# Antibody variants against the exodeoxyribonuclease 7 small subunit

The target is the exodeoxyribonuclease 7 small subunit from Gammaproteobacteria: MSEETNDKKLSEQIDELSALVKRLEDPSIELEDALAVYESGMKIAQAAQKALEQAEQRIETVSGNTES

The starting antibody Fv, with heavy (HC) and light (LC) chains each numbered sequentially: VH: QVQLVESGGGVVRPGRSLRLSCAASGFTLSDYEMNWVRQAPGKGLEWVAYIKGPRNEKYYRDSVKGRFTISRDDSKNTLYLQMNSLRTEDTAVYYCARGFRDTTDPSGRNGGIRVWGLGTTVTVSS VL: DIVMTQSPLSLSVTPGEPASISCRSSQSLRDDNGLSLLDWYLQKPGHSPQLLIYLAMVRNSGVPDRFSGSGSGTEYTLKISRVEAEDVGVYYCMQSIQAPYTFGQGTKLEIK

Computed backbone of the complex, before any changes:
Amino acid sequence: MSEETNDKKLSEQIDELSALVKRLEDPSIELEDALAVYESGMKIAQAAQKALEQAEQRIETVSGNTES
Amino acid sequence: QVQLVESGGGVVRPGRSLRLSCAASGFTLSDYEMNWVRQAPGKGLEWVAYIKGPRNEKYYRDSVKGRFTISRDDSKNTLYLQMNSLRTEDTAVYYCARGFRDTTDPSGRNGGIRVWGLGTTVTVSS
Amino acid sequence: DIVMTQSPLSLSVTPGEPASISCRSSQSLRDDNGLSLLDWYLQKPGHSPQLLIYLAMVRNSGVPDRFSGSGSGTEYTLKISRVEAEDVGVYYCMQSIQAPYTFGQGTKLEIK
Repeated sequence: MSEETNDKKLSEQIDELSALVKRLEDPSIELEDALAVYESGMKIAQAAQKALEQAEQRIETVSGNTES
Repeated sequence: QVQLVESGGGVVRPGRSLRLSCAASGFTLSDYEMNWVRQAPGKGLEWVAYIKGPRNEKYYRDSVKGRFTISRDDSKNTLYLQMNSLRTEDTAVYYCARGFRDTTDPSGRNGGIRVWGLGTTVTVSS
Repeated sequence: DIVMTQSPLSLSVTPGEPASISCRSSQSLRDDNGLSLLDWYLQKPGHSPQLLIYLAMVRNSGVPDRFSGSGSGTEYTLKISRVEAEDVGVYYCMQSIQAPYTFGQGTKLEIK
């Protein structure tokens, strides 16, 4: 449950972020949408960064146990 | 100032026709997907139809297909809903609603239905 | 047609407490780019609907940050972190991934 949420959703978060960035590049985007999309993209980027940090910690824990 | 103002609602008998109008101000109506959404008394929201794009692509919910026609007049910046063969189950408040900005890139759809009129009431009764 | 199912259909909430509304779809609402075409609307008593959230999680301009949307695929949630008296009304989810667009049944939120 929690493991699947962390690992599985990173690729989905990256895809969502990419799609939001593409929308910001549309020259016809209205300012209200640009601001709303930018704010949501920042939240997704922060969540993706946190997921990567948690995955890195789990890898370090496994590697440390193996070495010792 | 962006506005949508509906008119043309009324009380009619089953089998009759009504034409709803929606005057848009503060934006170019043909730049957007334009929608009709209805709400029967005490009930939830029900999408009815849209018109979008430079070719006026139209789509209708099944229950109104063949009876209702959505259209727009760019010179008047006005959306229409021609409602023929009205039934009692068509009784509702009808909202004009501005949806997505038209785009040539399907992956570029933005927003939801952000701008709504106040609605116009259609009552179909014997 | 895509069936949209909301739960609960009615909520009674003490002011200042959180609220959560879920919406399930009969098929995925994700587009080819991975965004979910799922909107949340509030209809206050006597008013037209107003857009709260689009793309499942993008907050519409002017909507307070106590409103948040989440989910993907077929499961979506609207959360209100602290319910206020002005939040009273009926909440609807709607899919726009394919026509005909369809709404959930609505969730009536009341203050206890």

All structures and effects on binding described here come from computation, not experiment.

## The CDR loops and the target's charged residues

When it comes to swapping HC Arg109 to Glu and LC Val58 to His, predicted binding gets worse. In the starting design, Arg109 in CDR-H3 makes a backbone hydrogen bond with target Arg23, and Val58 in CDR-L2 rests against target Ala36. The variant cannot be placed reliably, so its contacts are unknown. The starting design remains our reference, the best so far.

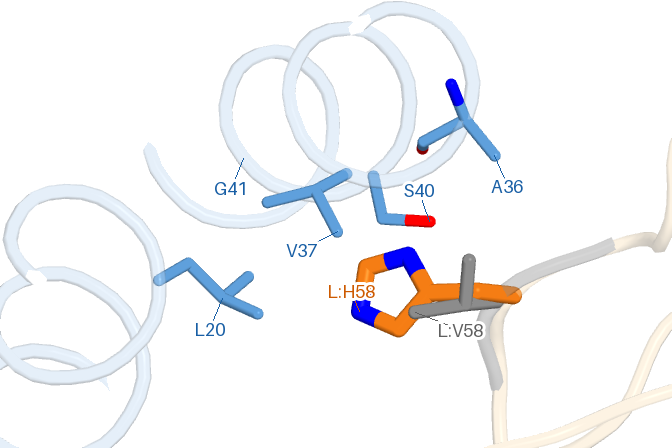
LC Val58 to His, overlaid on the reference pose near target Ala36, Val37 and Ser40, with the old side chain gray, the new one orange and target residues blue. Dashes in these pictures mark polar contacts in a single prediction; the discussion ignores those that don't recur across predictions.

After HC Thr103 to Ser, HC Arg114 to Lys and LC Asn33 to Asp, the antibody is predicted to bind far more tightly. In CDR-H3, Ser103 hydrogen-bonds to target Asp26, which threonine only grazes, and Lys114 forms salt bridges with target Glu32 and Asp33, where arginine reaches only Asp33. In CDR-L1, the new aspartate turns a faint contact into a salt bridge with target Lys22. HC Phe100 also settles against target Asp33. Better polar pairing probably explains the shared gain, and this variant becomes the reference.

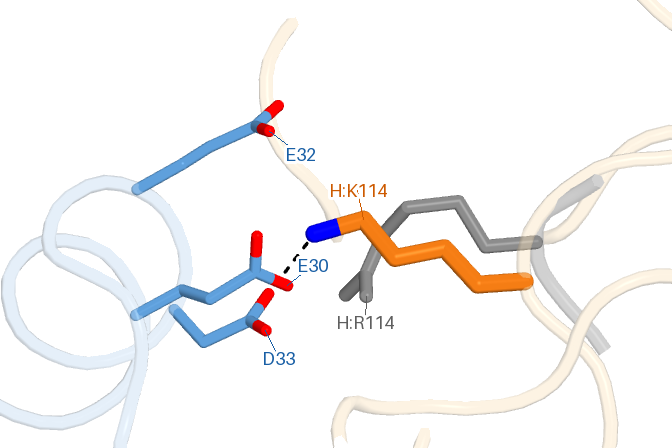
HC Arg114 to Lys, with target Glu30, Glu32 and Asp33.

With HC Gly108 to Gln and LC Gly34 to Glu, the modelled antibody holds the target more tightly than the reference does. Neither glycine offers much contact, whereas Gln108 lies against target Lys22 and Glu34 against target Asp15. Added surface may be what helps, although the second pairing brings two acids together. Both swaps carry forward.

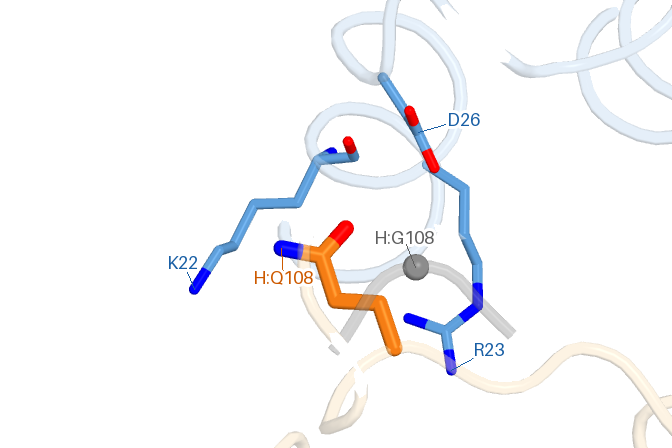
HC Gly108 to Gln, with target Lys22, Arg23 and Asp26.

## Around target Glu30 and Asp33

Predicted binding after HC Arg101 to Tyr and LC Tyr54 to Glu: greatly reduced. In the reference, Arg101 in CDR-H3 contacts target Ser28 and forms a salt bridge with Glu30, while framework Tyr54 skims target Asp33, Ala36 and Val37. No dependable pose emerges, but removing a positive charge and adding a negative one plausibly suits this acidic patch poorly.

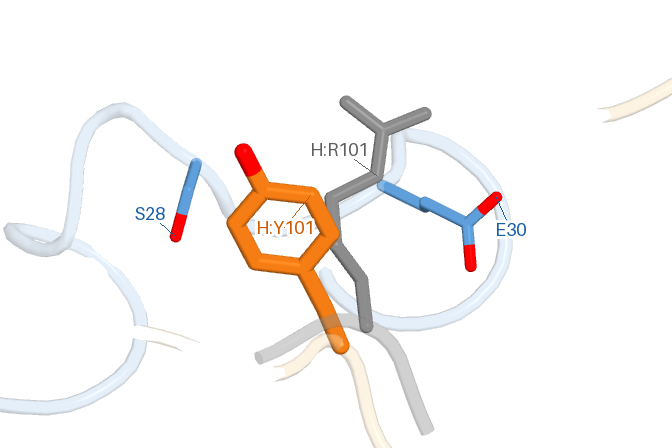
HC Arg101 to Tyr, overlaid on the reference pose beside target Ser28 and Glu30.

Now, with HC Arg98 to His and HC Asn110 to Asp, computed binding gets worse. Both sit in CDR-H3. His98 loses arginine's salt bridge to target Glu30, and Asp110 hardly reaches target Arg23, to which asparagine hydrogen-bonds. An opposite charge nearby does not guarantee a salt bridge.

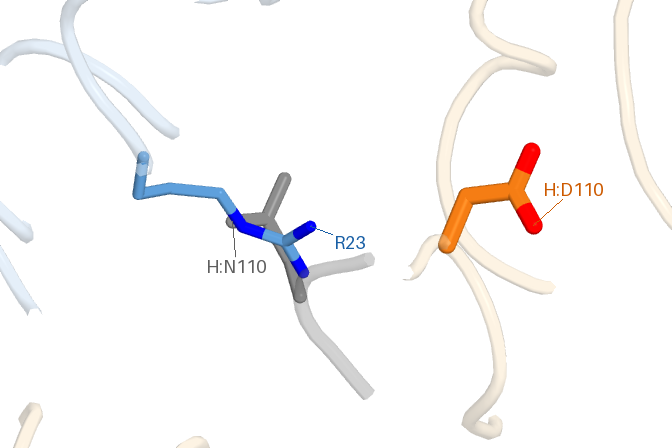
HC Asn110 to Asp beside target Arg23, with the reference overlaid on the variant's pose.

After HC Gln108 to Glu and HC Lys114 to Tyr, the antibody is expected to bind far more loosely. The reference uses these positions to touch target Lys22 and to pair with target Glu32 and Asp33. Tyrosine cannot supply lysine's charge, a possible cause, though the variant's placement is too uncertain to check.

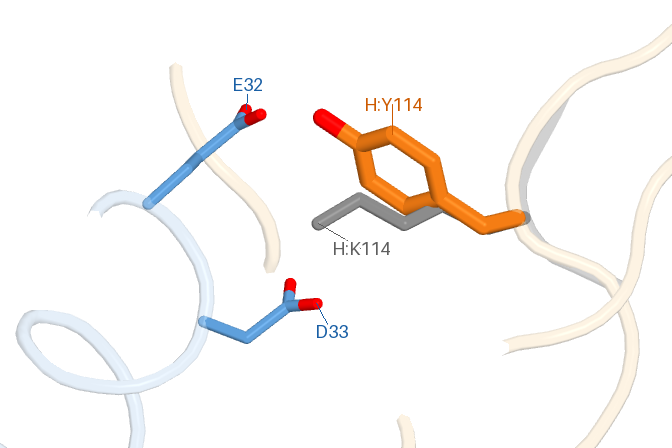
HC Lys114 to Tyr, overlaid on the reference pose near target Glu32 and Asp33.

## CDR-L1 and the neighbouring heavy-chain loops

After HC Thr104 to Lys and LC Glu34 to His, the antibody's predicted hold is about as tight as the reference's. Lys104 in CDR-H3 gives up threonine's hydrogen bond to target Asp26, while His34 touches target Asp15 as glutamate does. A new hydrogen bond from HC Gln108 to the backbone of target Arg23 may compensate. The reference stays.

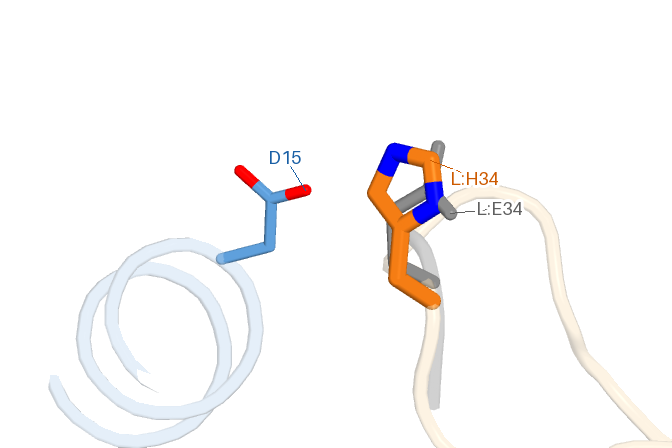
LC Glu34 to His, with target Asp15.

Modelled binding after HC Phe100 to Leu, HC Arg109 to Glu and LC Leu35 to Gly: sharply reduced. In the reference, Phe100 meets target Asp33, Arg109 has its backbone bond with target Arg23, and Leu35 covers Glu16, Ala19 and Leu20 on a target helix. Glycine would strip away that nonpolar cover, but there is no trustworthy pose to confirm it.

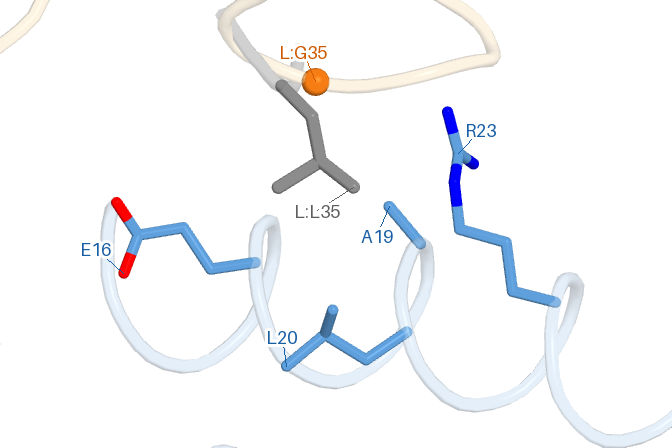
LC Leu35 to Gly, overlaid on the reference pose by target Glu16, Ala19, Leu20 and Arg23.

When it comes to HC Tyr32 to His, HC Arg101 to Asn and HC Ser103 to Arg, predicted binding gets much worse. Target Glu30 loses its hydrogen bond from Tyr32 in CDR-H1, and its salt bridge with Arg101 becomes a hydrogen bond with asparagine. Arg103 also forfeits serine's bond to target Asp26. Together, the swaps appear to thin the polar network on this target loop.

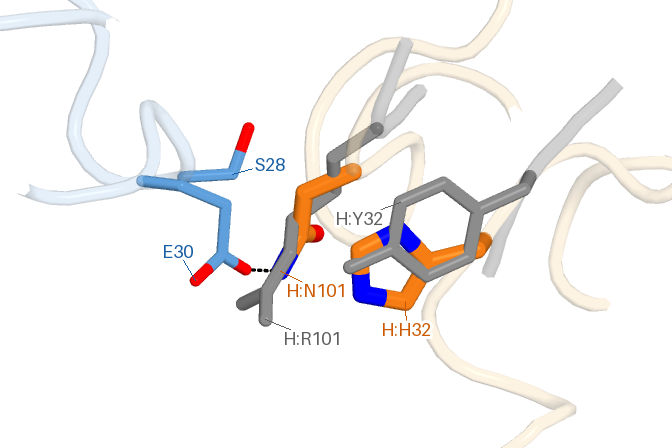
HC Arg101 to Asn and HC Tyr32 to His, with target Ser28 and Glu30.

## CDR-H3 around target Lys22, Arg23 and Asp26

After HC Phe100 to Leu, HC Asn110 to Gln and LC Arg59 to Leu, the antibody is predicted to bind much more loosely. Leu100 loses the contact with target Asp33, and Gln110 touches target Arg23 without asparagine's hydrogen bond. Salt bridges from HC Arg98 to target Glu30 and from LC Asp33 to target Arg23 also disappear. Leu59 removes a like charge near target Lys43, but any relief seems outweighed.

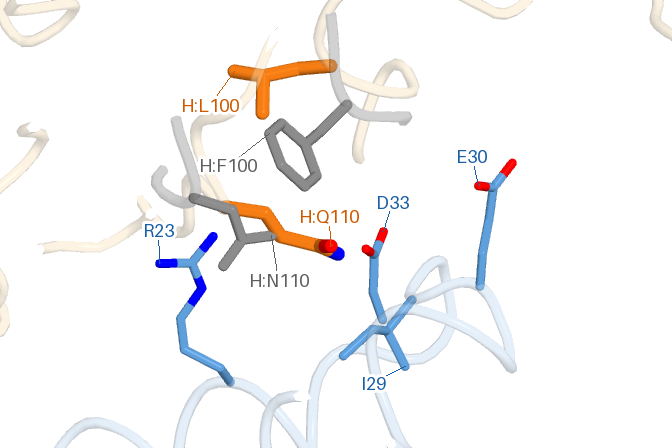
HC Asn110 to Gln and HC Phe100 to Leu, with target Arg23, Ile29, Glu30 and Asp33.

With HC Arg101 to Gln and HC Gln108 to Trp, the computed hold is far looser than the reference's. Neutral glutamine cannot reproduce Arg101's salt bridge to target Glu30, and tryptophan puts a bulky ring where Gln108 meets target Lys22. Either could matter, as the new contacts are unresolved.

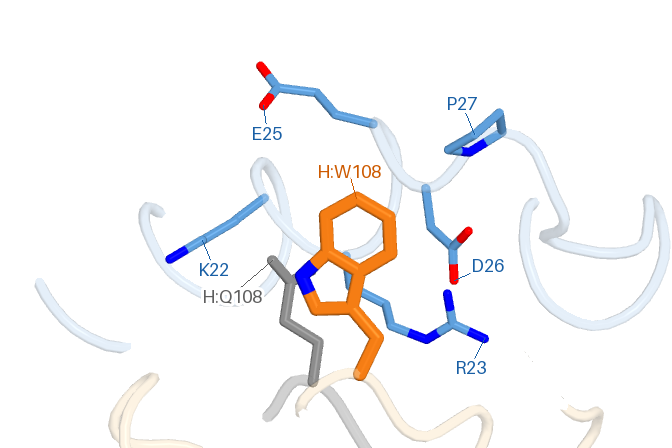
HC Gln108 to Trp, with target Lys22, Arg23 and Asp26.

Expected binding after HC Thr104 to Pro and HC Gln108 to Gly: reduced. Proline lacks the hydroxyl of threonine and loses the hydrogen bond to target Asp26, while glycine gives up the contact with target Lys22. Since Lys104 loses the same bond without an evident net cost, the missing glutamine or proline's backbone constraint may matter more.

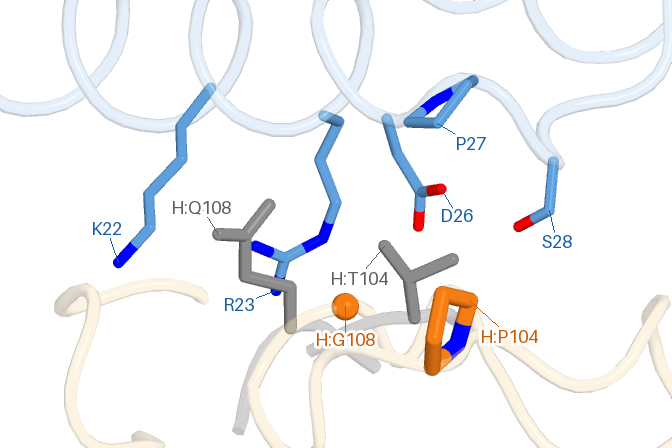
HC Gln108 to Gly and HC Thr104 to Pro, with target Lys22, Arg23, Asp26 and Ser28.

Now, with HC Asn110 to Leu and LC Glu34 to Gly, predicted binding gets better. Leu110 trades a hydrogen bond to target Arg23 for packing against target Arg23, Ile29 and Asp33, suggesting that this spot suits a nonpolar side chain despite its charged neighbours. HC Gln108 gains contact with target Asp26 and a bond to the Arg23 backbone. Gly34 lets go of target Asp15, removing a pairing of acids. This variant becomes the reference.

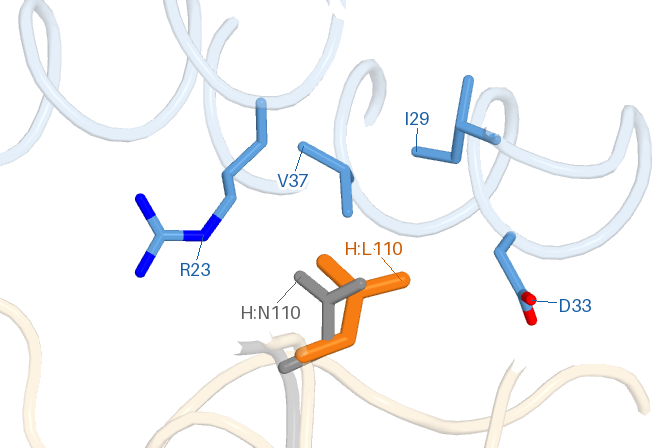
HC Asn110 to Leu, with target Arg23, Ile29, Asp33 and Val37.

After HC Gln108 to Gly and LC Met57 to Ser, the antibody is expected to bind about as before. Glycine sheds glutamine's packing on target Lys22, Arg23 and Asp26, along with its hydrogen bond. In CDR-L2, Ser57 exchanges methionine's contact with target Leu20 for a hydrogen bond to target Glu16, perhaps offsetting the loss. Neither swap is kept.

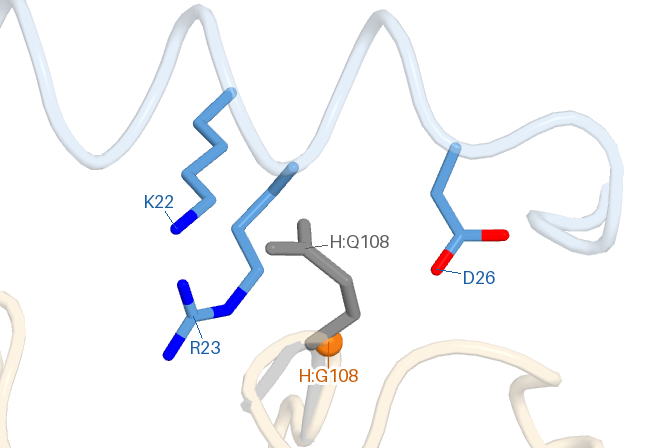
HC Gln108 to Gly, with target Lys22, Arg23 and Asp26.

## Both chains along the target helices

After LC Asp33 to Lys and LC Leu35 to Val, the modelled antibody holds on more loosely than the reference does. Lys33 loses the salt bridges to target Lys22 and Arg23, whose charge it now shares. The shorter Val35 still touches target Ala19 and Arg23 but no longer Glu16 or Leu20. Charge and reach may both contribute.

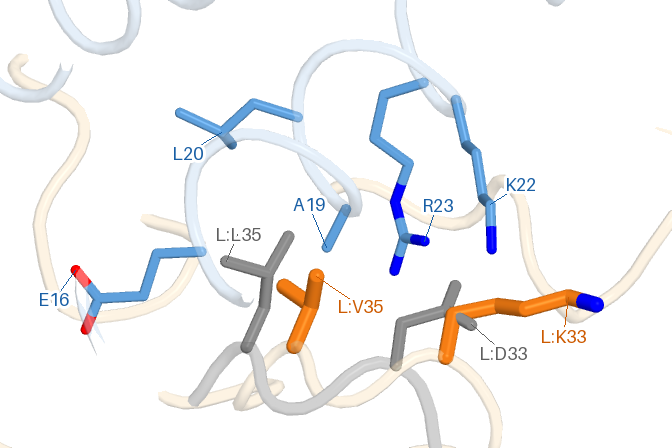
LC Leu35 to Val and LC Asp33 to Lys, with target Glu16, Ala19, Leu20, Lys22 and Arg23.

Computed binding after HC Ser103 to Trp and LC Leu35 to Tyr: greatly reduced. Large rings replace the serine bonded to target Asp26 and the leucine lying over target Ala19 and Leu20. Crowding is a reasonable guess, though no reliable structure supports it.

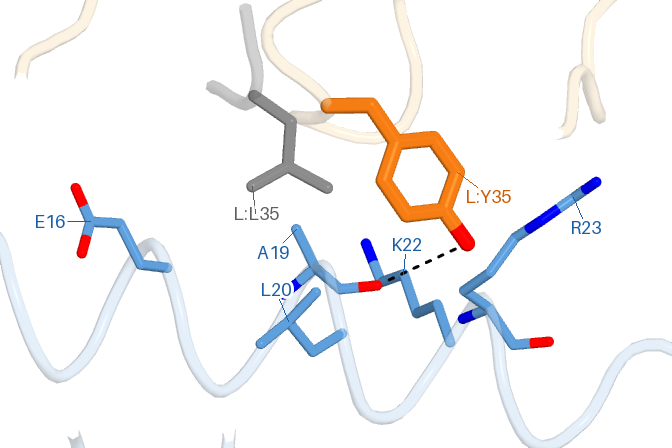
LC Leu35 to Tyr, with target Glu16, Ala19, Leu20 and Arg23.

When it comes to HC Leu110 to Tyr, HC Lys114 to Glu and LC Arg59 to Tyr, predicted binding gets far worse. The pose is uncertain, so we reason from the reference. Glu114 would face target Glu32 and Asp33 with a repelling charge, and Tyr110 may overfill leucine's place beside target Ile29. Removing the positive charge near target Lys43 does not rescue the combination.

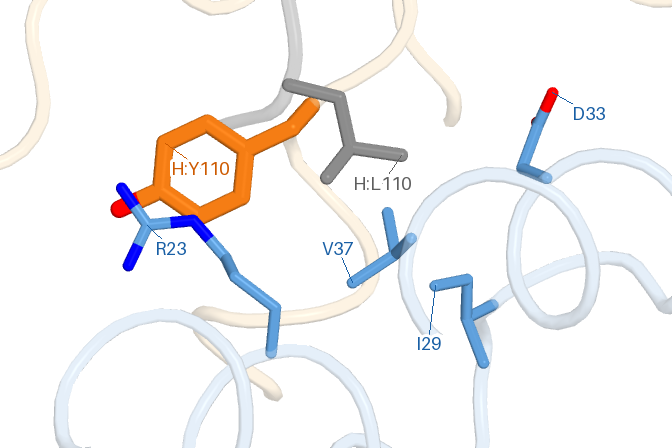
HC Leu110 to Tyr, overlaid on the reference pose near target Arg23, Ile29, Asp33 and Val37.

After HC Arg98 to Lys, HC Gln108 to Ile and LC Asp31 to Glu, the antibody is predicted to bind much as before. Lys98 loses the salt bridge to target Glu30, and Glu31 in CDR-L1 loses the one to target Arg23. Ile108 keeps glutamine's packing without its hydrogen bond. LC Tyr54 gains a hydrogen bond to target Asp33, but the contacts do not fully explain the tie. The reference is unchanged.

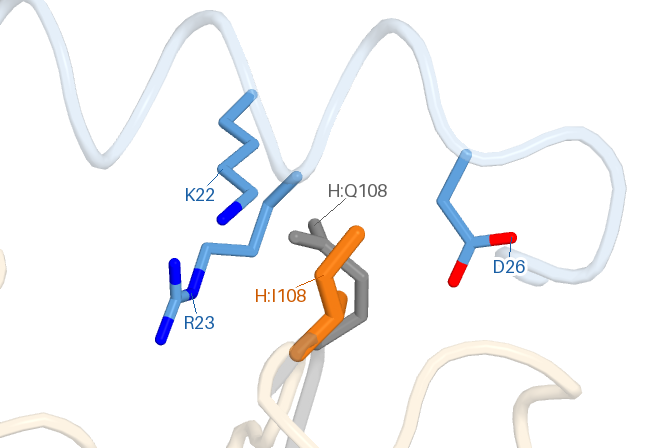
HC Gln108 to Ile, with target Lys22, Arg23 and Asp26.

## The whole interface

The best design overall is: VH: QVQLVESGGGVVRPGRSLRLSCAASGFTLSDYEMNWVRQAPGKGLEWVAYIKGPRNEKYYRDSVKGRFTISRDDSKNTLYLQMNSLRTEDTAVYYCARGFRDSTDPSQRLGGIKVWGLGTTVTVSS VL: DIVMTQSPLSLSVTPGEPASISCRSSQSLRDDDGLSLLDWYLQKPGHSPQLLIYLAMVRNSGVPDRFSGSGSGTEYTLKISRVEAEDVGVYYCMQSIQAPYTFGQGTKLEIK

It differs from the start by HC Thr103 to Ser, HC Gly108 to Gln, HC Asn110 to Leu, HC Arg114 to Lys and LC Asn33 to Asp. Its predicted binding is far better than the starting design's, with moderate confidence in the modelled interface.

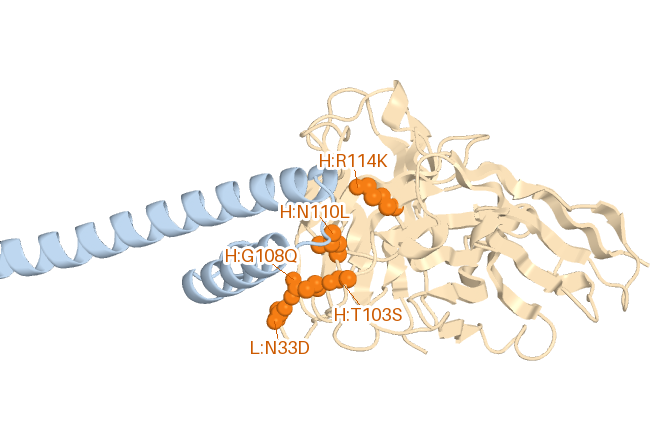
The final complex, with the target pale blue, the antibody pale orange and side chains that differ from the start as orange spheres.

Because swaps always come in groups, preferences at single positions are inferences. Against the target's acidic stretch, the predictions favor positive charges and hydrogen-bond donors: HC Arg101 and Tyr32 at target Glu30, HC Lys114 at target Glu32 and Asp33, and a small HC Ser103 at target Asp26. Opposite target Lys22 and Arg23, they favor an acid, LC Asp33.

For packing, they favor medium-sized nonpolar side chains, LC Leu35 over target Ala19 and Leu20 and HC Leu110 beside target Ile29, with the ring of HC Phe100 against target Asp33. LC 34 and HC 108 appear more tolerant, depending on the accompanying swaps. The predictions argue against removing the positive charge at HC 101 or 114, reversing the charge at LC 33 or HC 109, shrinking LC Leu35, and placing bulky side chains at HC 103, HC 110 or LC 35.